User: The target is a bacterial D-aminoacyl-tRNA deacylase: MRLLIQRVTNATVTVDSERLGEISTGILALVGFGLEDTRDLPSSPVWKKMLDKVFHLRIFPDDEGRMNKSLVDITGDLMIISQFTLYADCKKGRRPSFTNACPPDVASFLFDTLLEDAHCQAPGHVATGRFGAMMELDFTNWGPVTIMLDSTTI

The starting binder is a nanobody: QVQLQESGGGLVQAGGSLRLTCALSERTDSFKSLGWFRQPPGKEREFVASLFVRTGRPHYTDSVKGRFTISRDNAENTLYLQMNSLKTEDTAVYYCAADLQYGYKRAEDYRYWGQGTQVTVSS

Here is the predicted structure of the unmutated complex.
Amino acid sequence: MRLLIQRVTNATVTVDSERLGEISTGILALVGFGLEDTRDLPSSPVWKKMLDKVFHLRIFPDDEGRMNKSLVDITGDLMIISQFTLYADCKKGRRPSFTNACPPDVASFLFDTLLEDAHCQAPGHVATGRFGAMMELDFTNWGPVTIMLDSTTI
Amino acid sequence: QVQLQESGGGLVQAGGSLRLTCALSERTDSFKSLGWFRQPPGKEREFVASLFVRTGRPHYTDSVKGRFTISRDNAENTLYLQMNSLKTEDTAVYYCAADLQYGYKRAEDYRYWGQGTQVTVSS
Repeated sequence: MRLLIQRVTNATVTVDSERLGEISTGILALVGFGLEDTRDLPSSPVWKKMLDKVFHLRIFPDDEGRMNKSLVDITGDLMIISQFTLYADCKKGRRPSFTNACPPDVASFLFDTLLEDAHCQAPGHVATGRFGAMMELDFTNWGPVTIMLDSTTI
Repeated sequence: QVQLQESGGGLVQAGGSLRLTCALSERTDSFKSLGWFRQPPGKEREFVASLFVRTGRPHYTDSVKGRFTISRDNAENTLYLQMNSLKTEDTAVYYCAADLQYGYKRAEDYRYWGQGTQVTVSS
């Protein structure tokens, strides 16, 4: 499981000119699942640990401009977007391979479970796009702040 | 064209029970979230309950927790709200809602709505 999180002032997701979601200040999280990720992953300690990092990492400034606040502390918004290309294999040629990505049926189940868990814990608004769609993301990365979380190394 | 229609509202005495029914034009499996909202007299529409369809995980506002039960029947294209131990404060127009994304506690997160059914709880 991989999460690419970005600190944003705003984010929107659009499919075929239809706006599916919008957030203000918070986190944009791109999520991908790998071949090792089974339907049992949500029952694992690492699942909770990955999601706890999204909510509790101190990446927001306090009143003195120091990074002492979490998403929870600021009552911030969360956008979660399915991104299987986080498992791109670029070792051969100029065309990326996605054979290391989780199968779509398992990935869809894990993504839906992640969204439900995020909704239950989120302090602010939770938005998403459409699993498997061609999506347009428009956002301002604030900082920038970009963090990769990998369940195999966390 | 998604259509939702509530029924089962009415007048009931405090401490009584009522079951609301929401008929959907499609299978409940067509949605990611199903929900119930209510509008008390002179107040804004407020969250009552939601159901995440894939996991069957229910969620309730604190004032109804332990008294109300959200459920569905996919074969009947139907969403339910079982309301037990009713209080006069439960008097409202009740709305069912559905979403193709994960709508939760916010009314603005739900795309499809019923017309509402009146529930009146007398003392």

Where do they meet?

Expert: The site includes the target's helical residues F109, D112, T113, L115, E116, D117, H119 and C120, with E18 on a strand and G124 and H125 in a loop. All structures and outcomes here are computed, not measured. Numbering is sequential, with no antibody scheme. Each step edits the parent, meaning the best binder so far.

User: How does F52S, in CDR2, rank against the parent?

Expert: Far below it in predicted binding. F52 rests against the target's E116 and H119, whereas the serine variant has no reliable placement. The ring probably supplies a broad surface that a small polar side chain cannot.

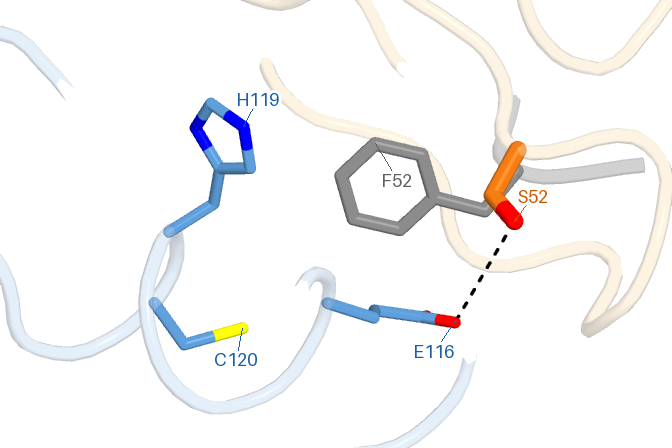
F52S near the target's E116, H119 and C120, with the old side chain gray, the new one orange and target residues blue. Each close-up shows one of several predicted models, with close polar atoms joined by dashes; the discussion ignores those that don't recur across predictions.

User: Is R111Y, in CDR3, bad news for binding?

Expert: Yes, predicted binding suffers badly. R111 forms a salt bridge with the target's E18, and with tyrosine the docking becomes uncertain. Either the lost charge or the bulky ring could be responsible.

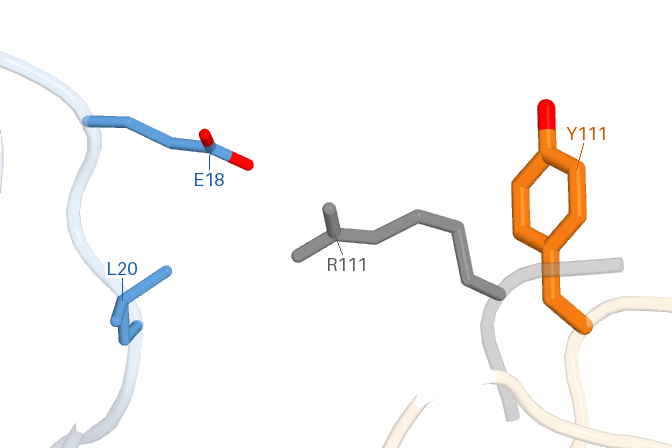
R111Y near the target's E18 and L20.

User: What does T55S in CDR2 do?

Expert: Improvement, as predicted. Threonine both hydrogen-bonds to the target's E116 and presses against it. Serine keeps just the bond, so dropping the methyl may let the hydroxyl sit more comfortably. S55 joins the parent.

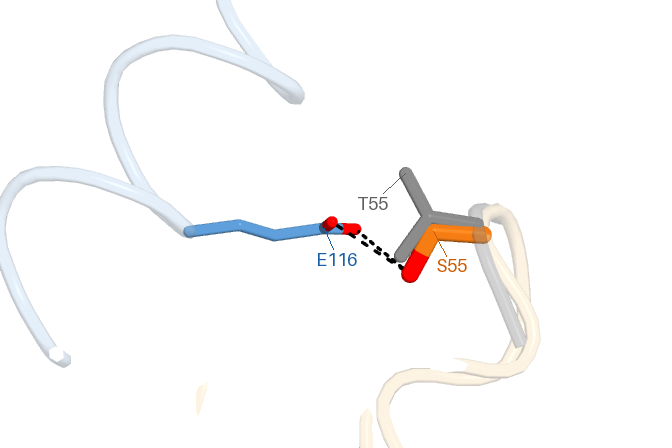
T55S beside the target's E116.

User: Are K32R in CDR1 and Y104S in CDR3 tolerated together?

Expert: No, predicted affinity drops. R32 keeps the lysine's salt bridge to the target's D112, while S104 only grazes H119, which the tyrosine lies against. Lost ring contact is a plausible cause, but the edits are not separated.

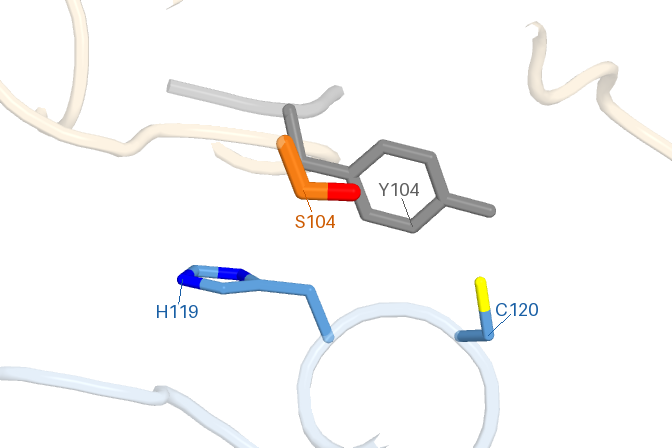
Y104S near the target's H119 and C120.

User: What is expected from G103A, in CDR3?

Expert: Probably improved binding. Glycine has no lasting contact and alanine merely brushes the target's H119, but the surroundings shift. The binder's Y102 gains contact with H119, F52 moves from H119 to C120, and its D109 hydrogen-bonds to the target's H125. R111 loses its bridge to E18, so that bridge appears dispensable. Alanine may restrain the loop in a useful shape, and it is carried forward.

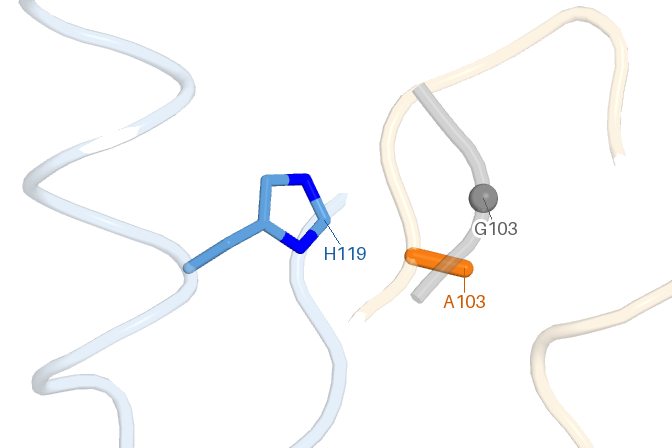
G103A beside the target's H119.

User: Does R54H, in CDR2, weaken or strengthen the association?

Expert: It weakens it in the prediction. Arginine lies against the target's D112, forms a salt bridge with it and hydrogen-bonds to T113. Histidine keeps the T113 bond and touches F109, D112 and E116, but loses the bridge. A new S55 backbone bond to E116 and the restored R111 bridge to E18 do not compensate, suggesting that this acidic patch prefers a long, positive side chain.

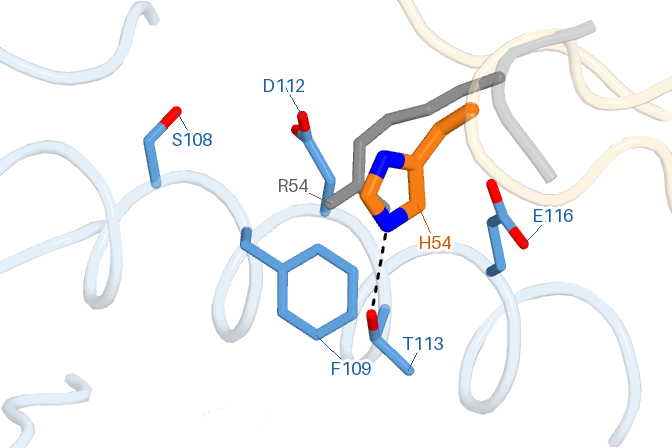
R54H among the target's F109, D112, T113 and E116.

User: Where does R57E, also in CDR2, rank?

Expert: About level with the parent in predicted binding. Salt bridges to the target's E116 and D117 give way to a negative charge near E116, while the binder's R106 gains contact with G124. The contacts do not explain such a mild result, though exposed salt bridges often contribute little. The parent keeps R57.

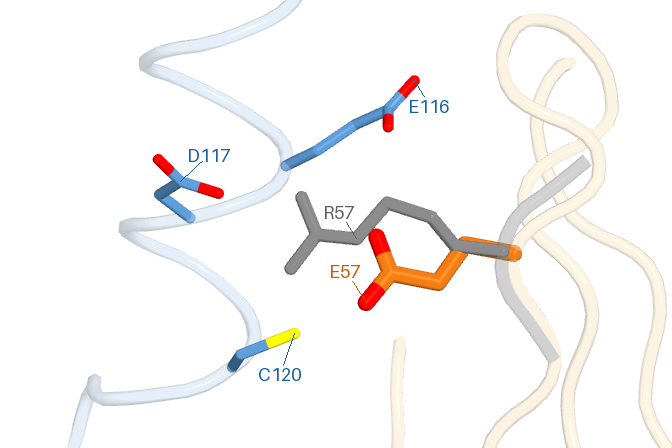
R57E near the target's E116, D117 and C120.

User: Is L34M in CDR1 with Q101N in CDR3 bad news?

Expert: No, good news: predicted binding rises. Neither residue at 34 holds a target contact, and N101 gives up glutamine's faint touch on the target's T128 and G129. R57 also loses its bridge to E116. These contacts do not explain the gain, and neither edit can be credited alone. Both enter the parent.

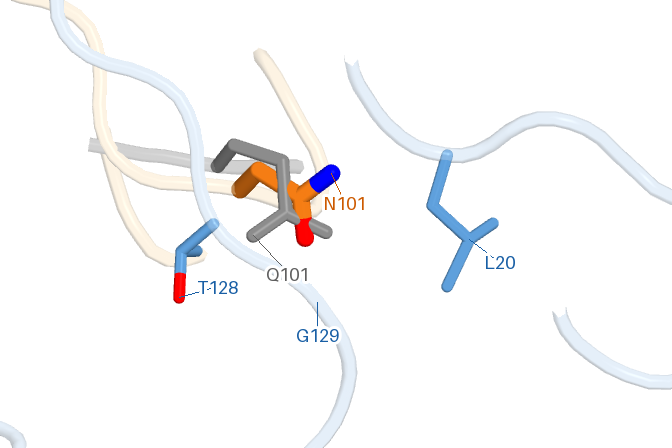
Q101N near the target's L20, T128 and G129.

User: A verdict on A103G with Y104R?

Expert: Decline, by prediction. Position 103 skims the target's H119 either way. Y104 lies against H119 and C120, whereas arginine hydrogen-bonds to the H119 backbone, and R57 picks up contact with C120. Losing the ring may hurt, but this step also undoes the favorable alanine edit, so the cause is unresolved.

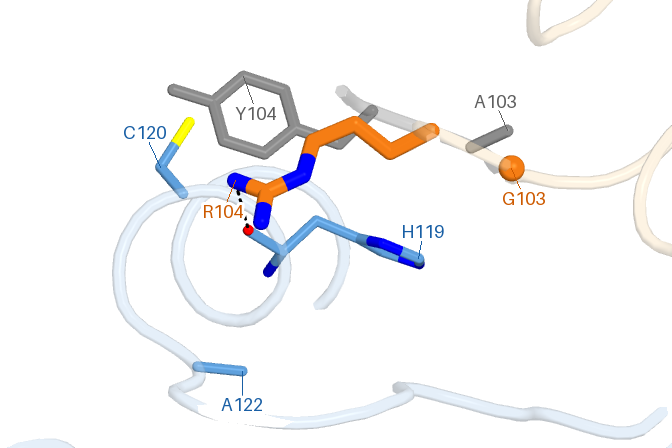
A103G and Y104R near the target's H119, C120 and A122.

User: Is F52H tolerated without loss of affinity?

Expert: No, predicted affinity falls sharply. F52 now covers the target's E116 and C120, and the histidine variant finds no dependable pose. A ring alone seems insufficient if it is smaller and more polar.

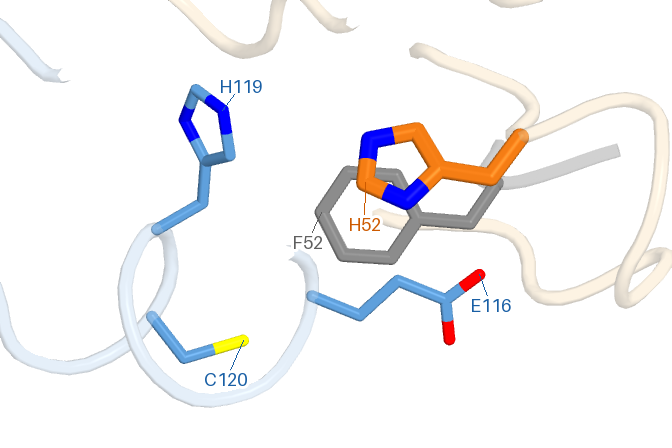
F52H near the target's E116, H119 and C120.

User: What is the expected outcome of R106N, in CDR3?

Expert: Probably much diminished binding. Arginine lies along the target's H125 and hydrogen-bonds to it. Asparagine holds no target contact, likely because it is too short. R57 regains its bridge to E116 without rescuing the variant.

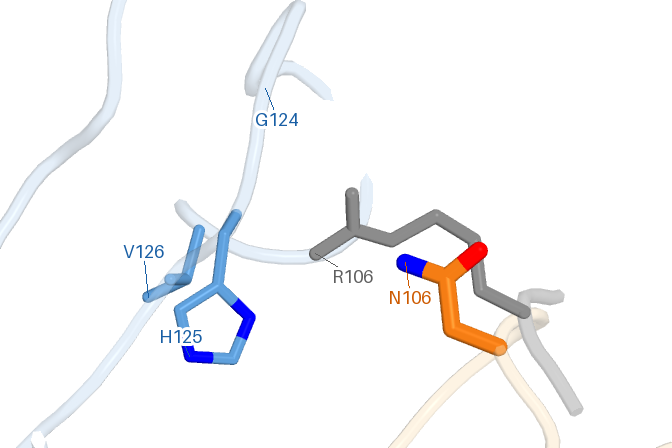
R106N near the target's G124, H125 and V126.

User: Do F52K and S55Y together weaken or strengthen the association?

Expert: They greatly weaken it, as modelled. The parent has F52 against the target's E116 and C120, and S55 bonded to E116. The variant cannot be placed with confidence. Losing F52 could suffice, given the earlier steps, though a bulky tyrosine at 55 may add crowding.

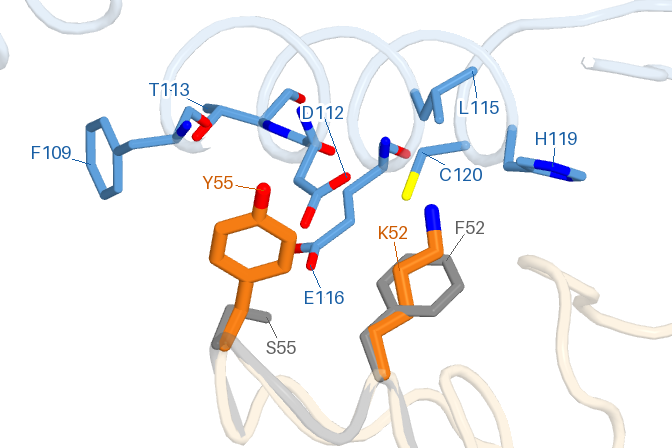
F52K and S55Y, laid onto the earlier design's pose, near the target's D112, E116, H119 and C120.

User: How does S55T with N101E rank?

Expert: Far below the parent in predicted binding. T55 keeps the hydrogen bond to the target's E116 and presses on it again, while position 101 stays out of contact. The binder loses both the K32 bridge to D112 and the R106 bond to H125. Threonine is already the less favored residue at 55, and an added negative charge may disturb CDR3, but their shares are unknown.

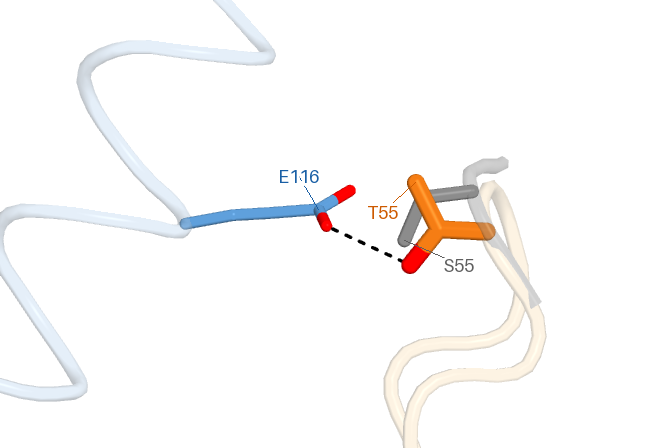
S55T beside the target's E116.

User: Is F52L bad news?

Expert: Yes, predicted binding suffers heavily. Phenylalanine's contacts with the target's E116 and C120 give way to an uncertain pose. Leucine is hydrophobic too, so with serine and histidine also faring poorly, the position seems to need a large, flat, nonpolar face.

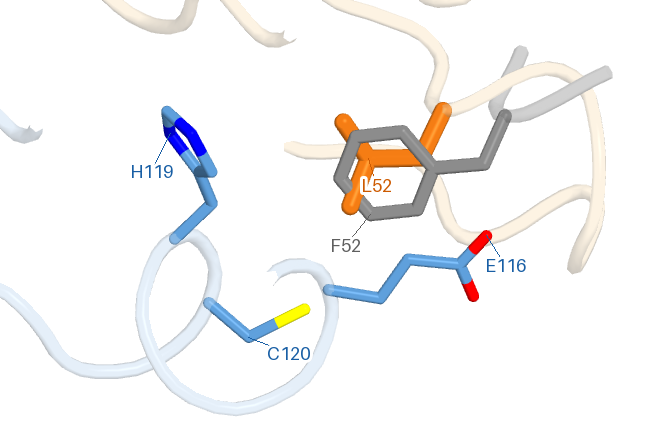
F52L near the target's E116, H119 and C120.

User: A verdict on the binder's D109S, in CDR3?

Expert: Decline, in the prediction. Aspartate only grazes the target's H125 in this parent, and serine makes no lasting contact. R57 regains its bridge to E116, but R106 loses its bond to H125, so aspartate may help position that arginine.

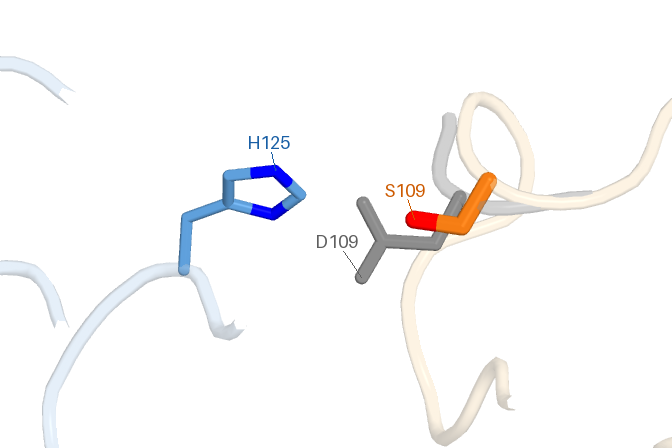
The binder's D109S near the target's H125.

User: Are Y102K and R106L, both in CDR3, tolerated?

Expert: No, the predicted loss of affinity is large. Y102 spans the target's D112, L115, E116 and H119 and hydrogen-bonds to E116, while R106 holds H125. With both replaced, no reliable pose emerges. Lysine's charge might suit the nearby acids, but it lacks the ring's breadth. Either edit could account for the loss.

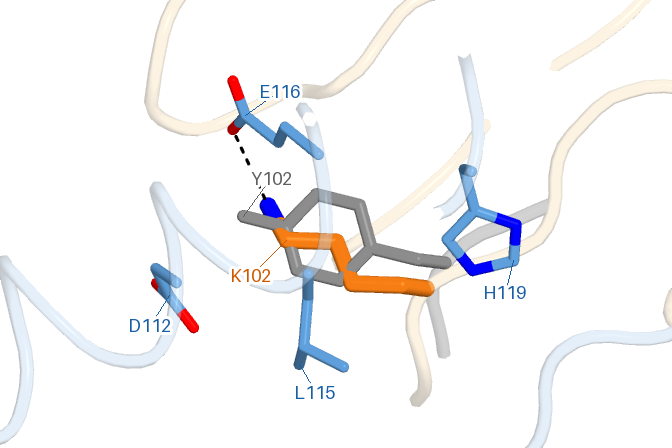
Y102K near the target's D112, L115, E116 and H119.

User: What is expected from the binder's D109E?

Expert: Probably diminished binding. The light contact moves from the target's H125 to H119, and R57 again bridges to E116. Glutamate keeps the charge yet loses ground, as serine does, suggesting that aspartate's short reach matters along with its charge.

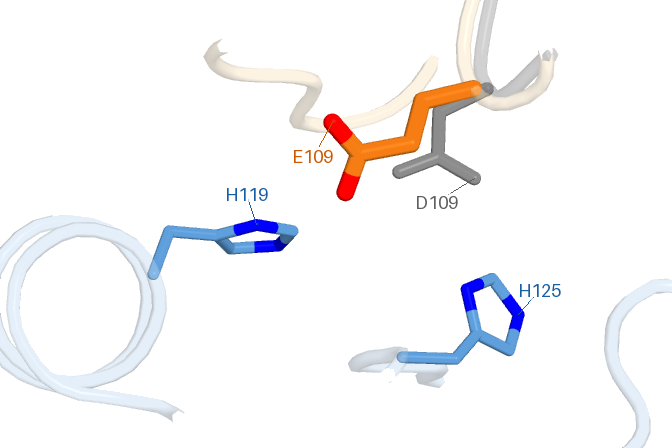
The binder's D109E near the target's H119 and H125.

User: Does S55K weaken or strengthen the association?

Expert: It weakens it severely in the prediction. Lysine lies against the target's F109, T113 and E116 and hydrogen-bonds to T113, but serine's bond to E116 is gone. Despite the wider contact, a compact hydroxyl seems to fit here better than a long, charged chain.

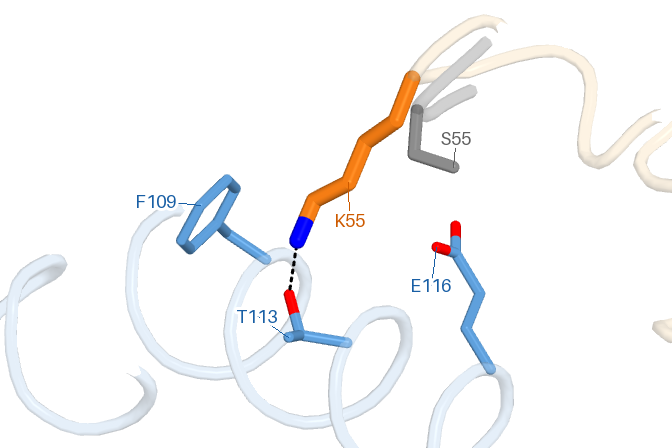
S55K among the target's F109, T113 and E116.

User: Which design is best overall?

Expert: The one carrying L34M, T55S, Q101N and G103A: QVQLQESGGGLVQAGGSLRLTCALSERTDSFKSMGWFRQPPGKEREFVASLFVRSGRPHYTDSVKGRFTISRDNAENTLYLQMNSLKTEDTAVYYCAADLNYAYKRAEDYRYWGQGTQVTVSS

Its predicted binding is far better than the starting binder's, with moderate confidence in the interface.

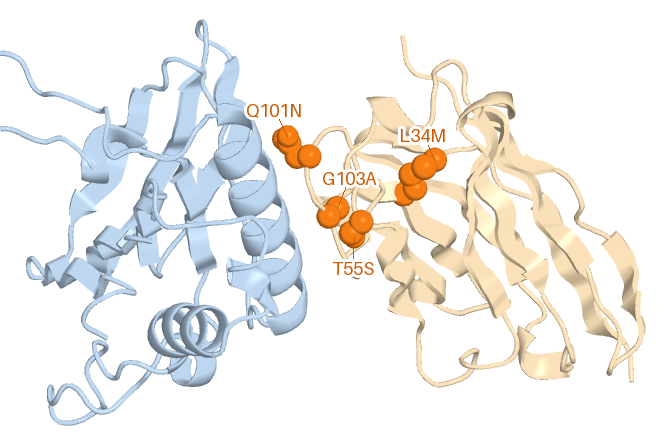
The final complex, with the target pale blue, the binder pale orange and side chains that differ from the start as orange spheres.

User: What does this target want from a binder?

Expert: The predictions favor aromatic cover over its helix, with positive side chains near its acids. The clearest preference is the binder's F52, against the target's E116 and C120. Y102 spreads from D112 to H119, and Y104 covers H119 and C120, though both tyrosines are only edited in pairs. R106 supplies the reach to H125, apparently helped by the binder's D109.

R54 is favored over histidine, and in the final design it bonds to T113 and bridges to E116. K32 pairs with D112, while R57 tolerates charge reversal. The predictions also favor a small serine at 55, alanine over glycine at 103, and M34 with N101 as a pair.

They argue against replacing F52, shortening R106, enlarging S55, swapping the binder's D109 for serine or glutamate, and putting tyrosine at 111. Extra contacts or salt bridges alone are a poor guide to better predicted binding.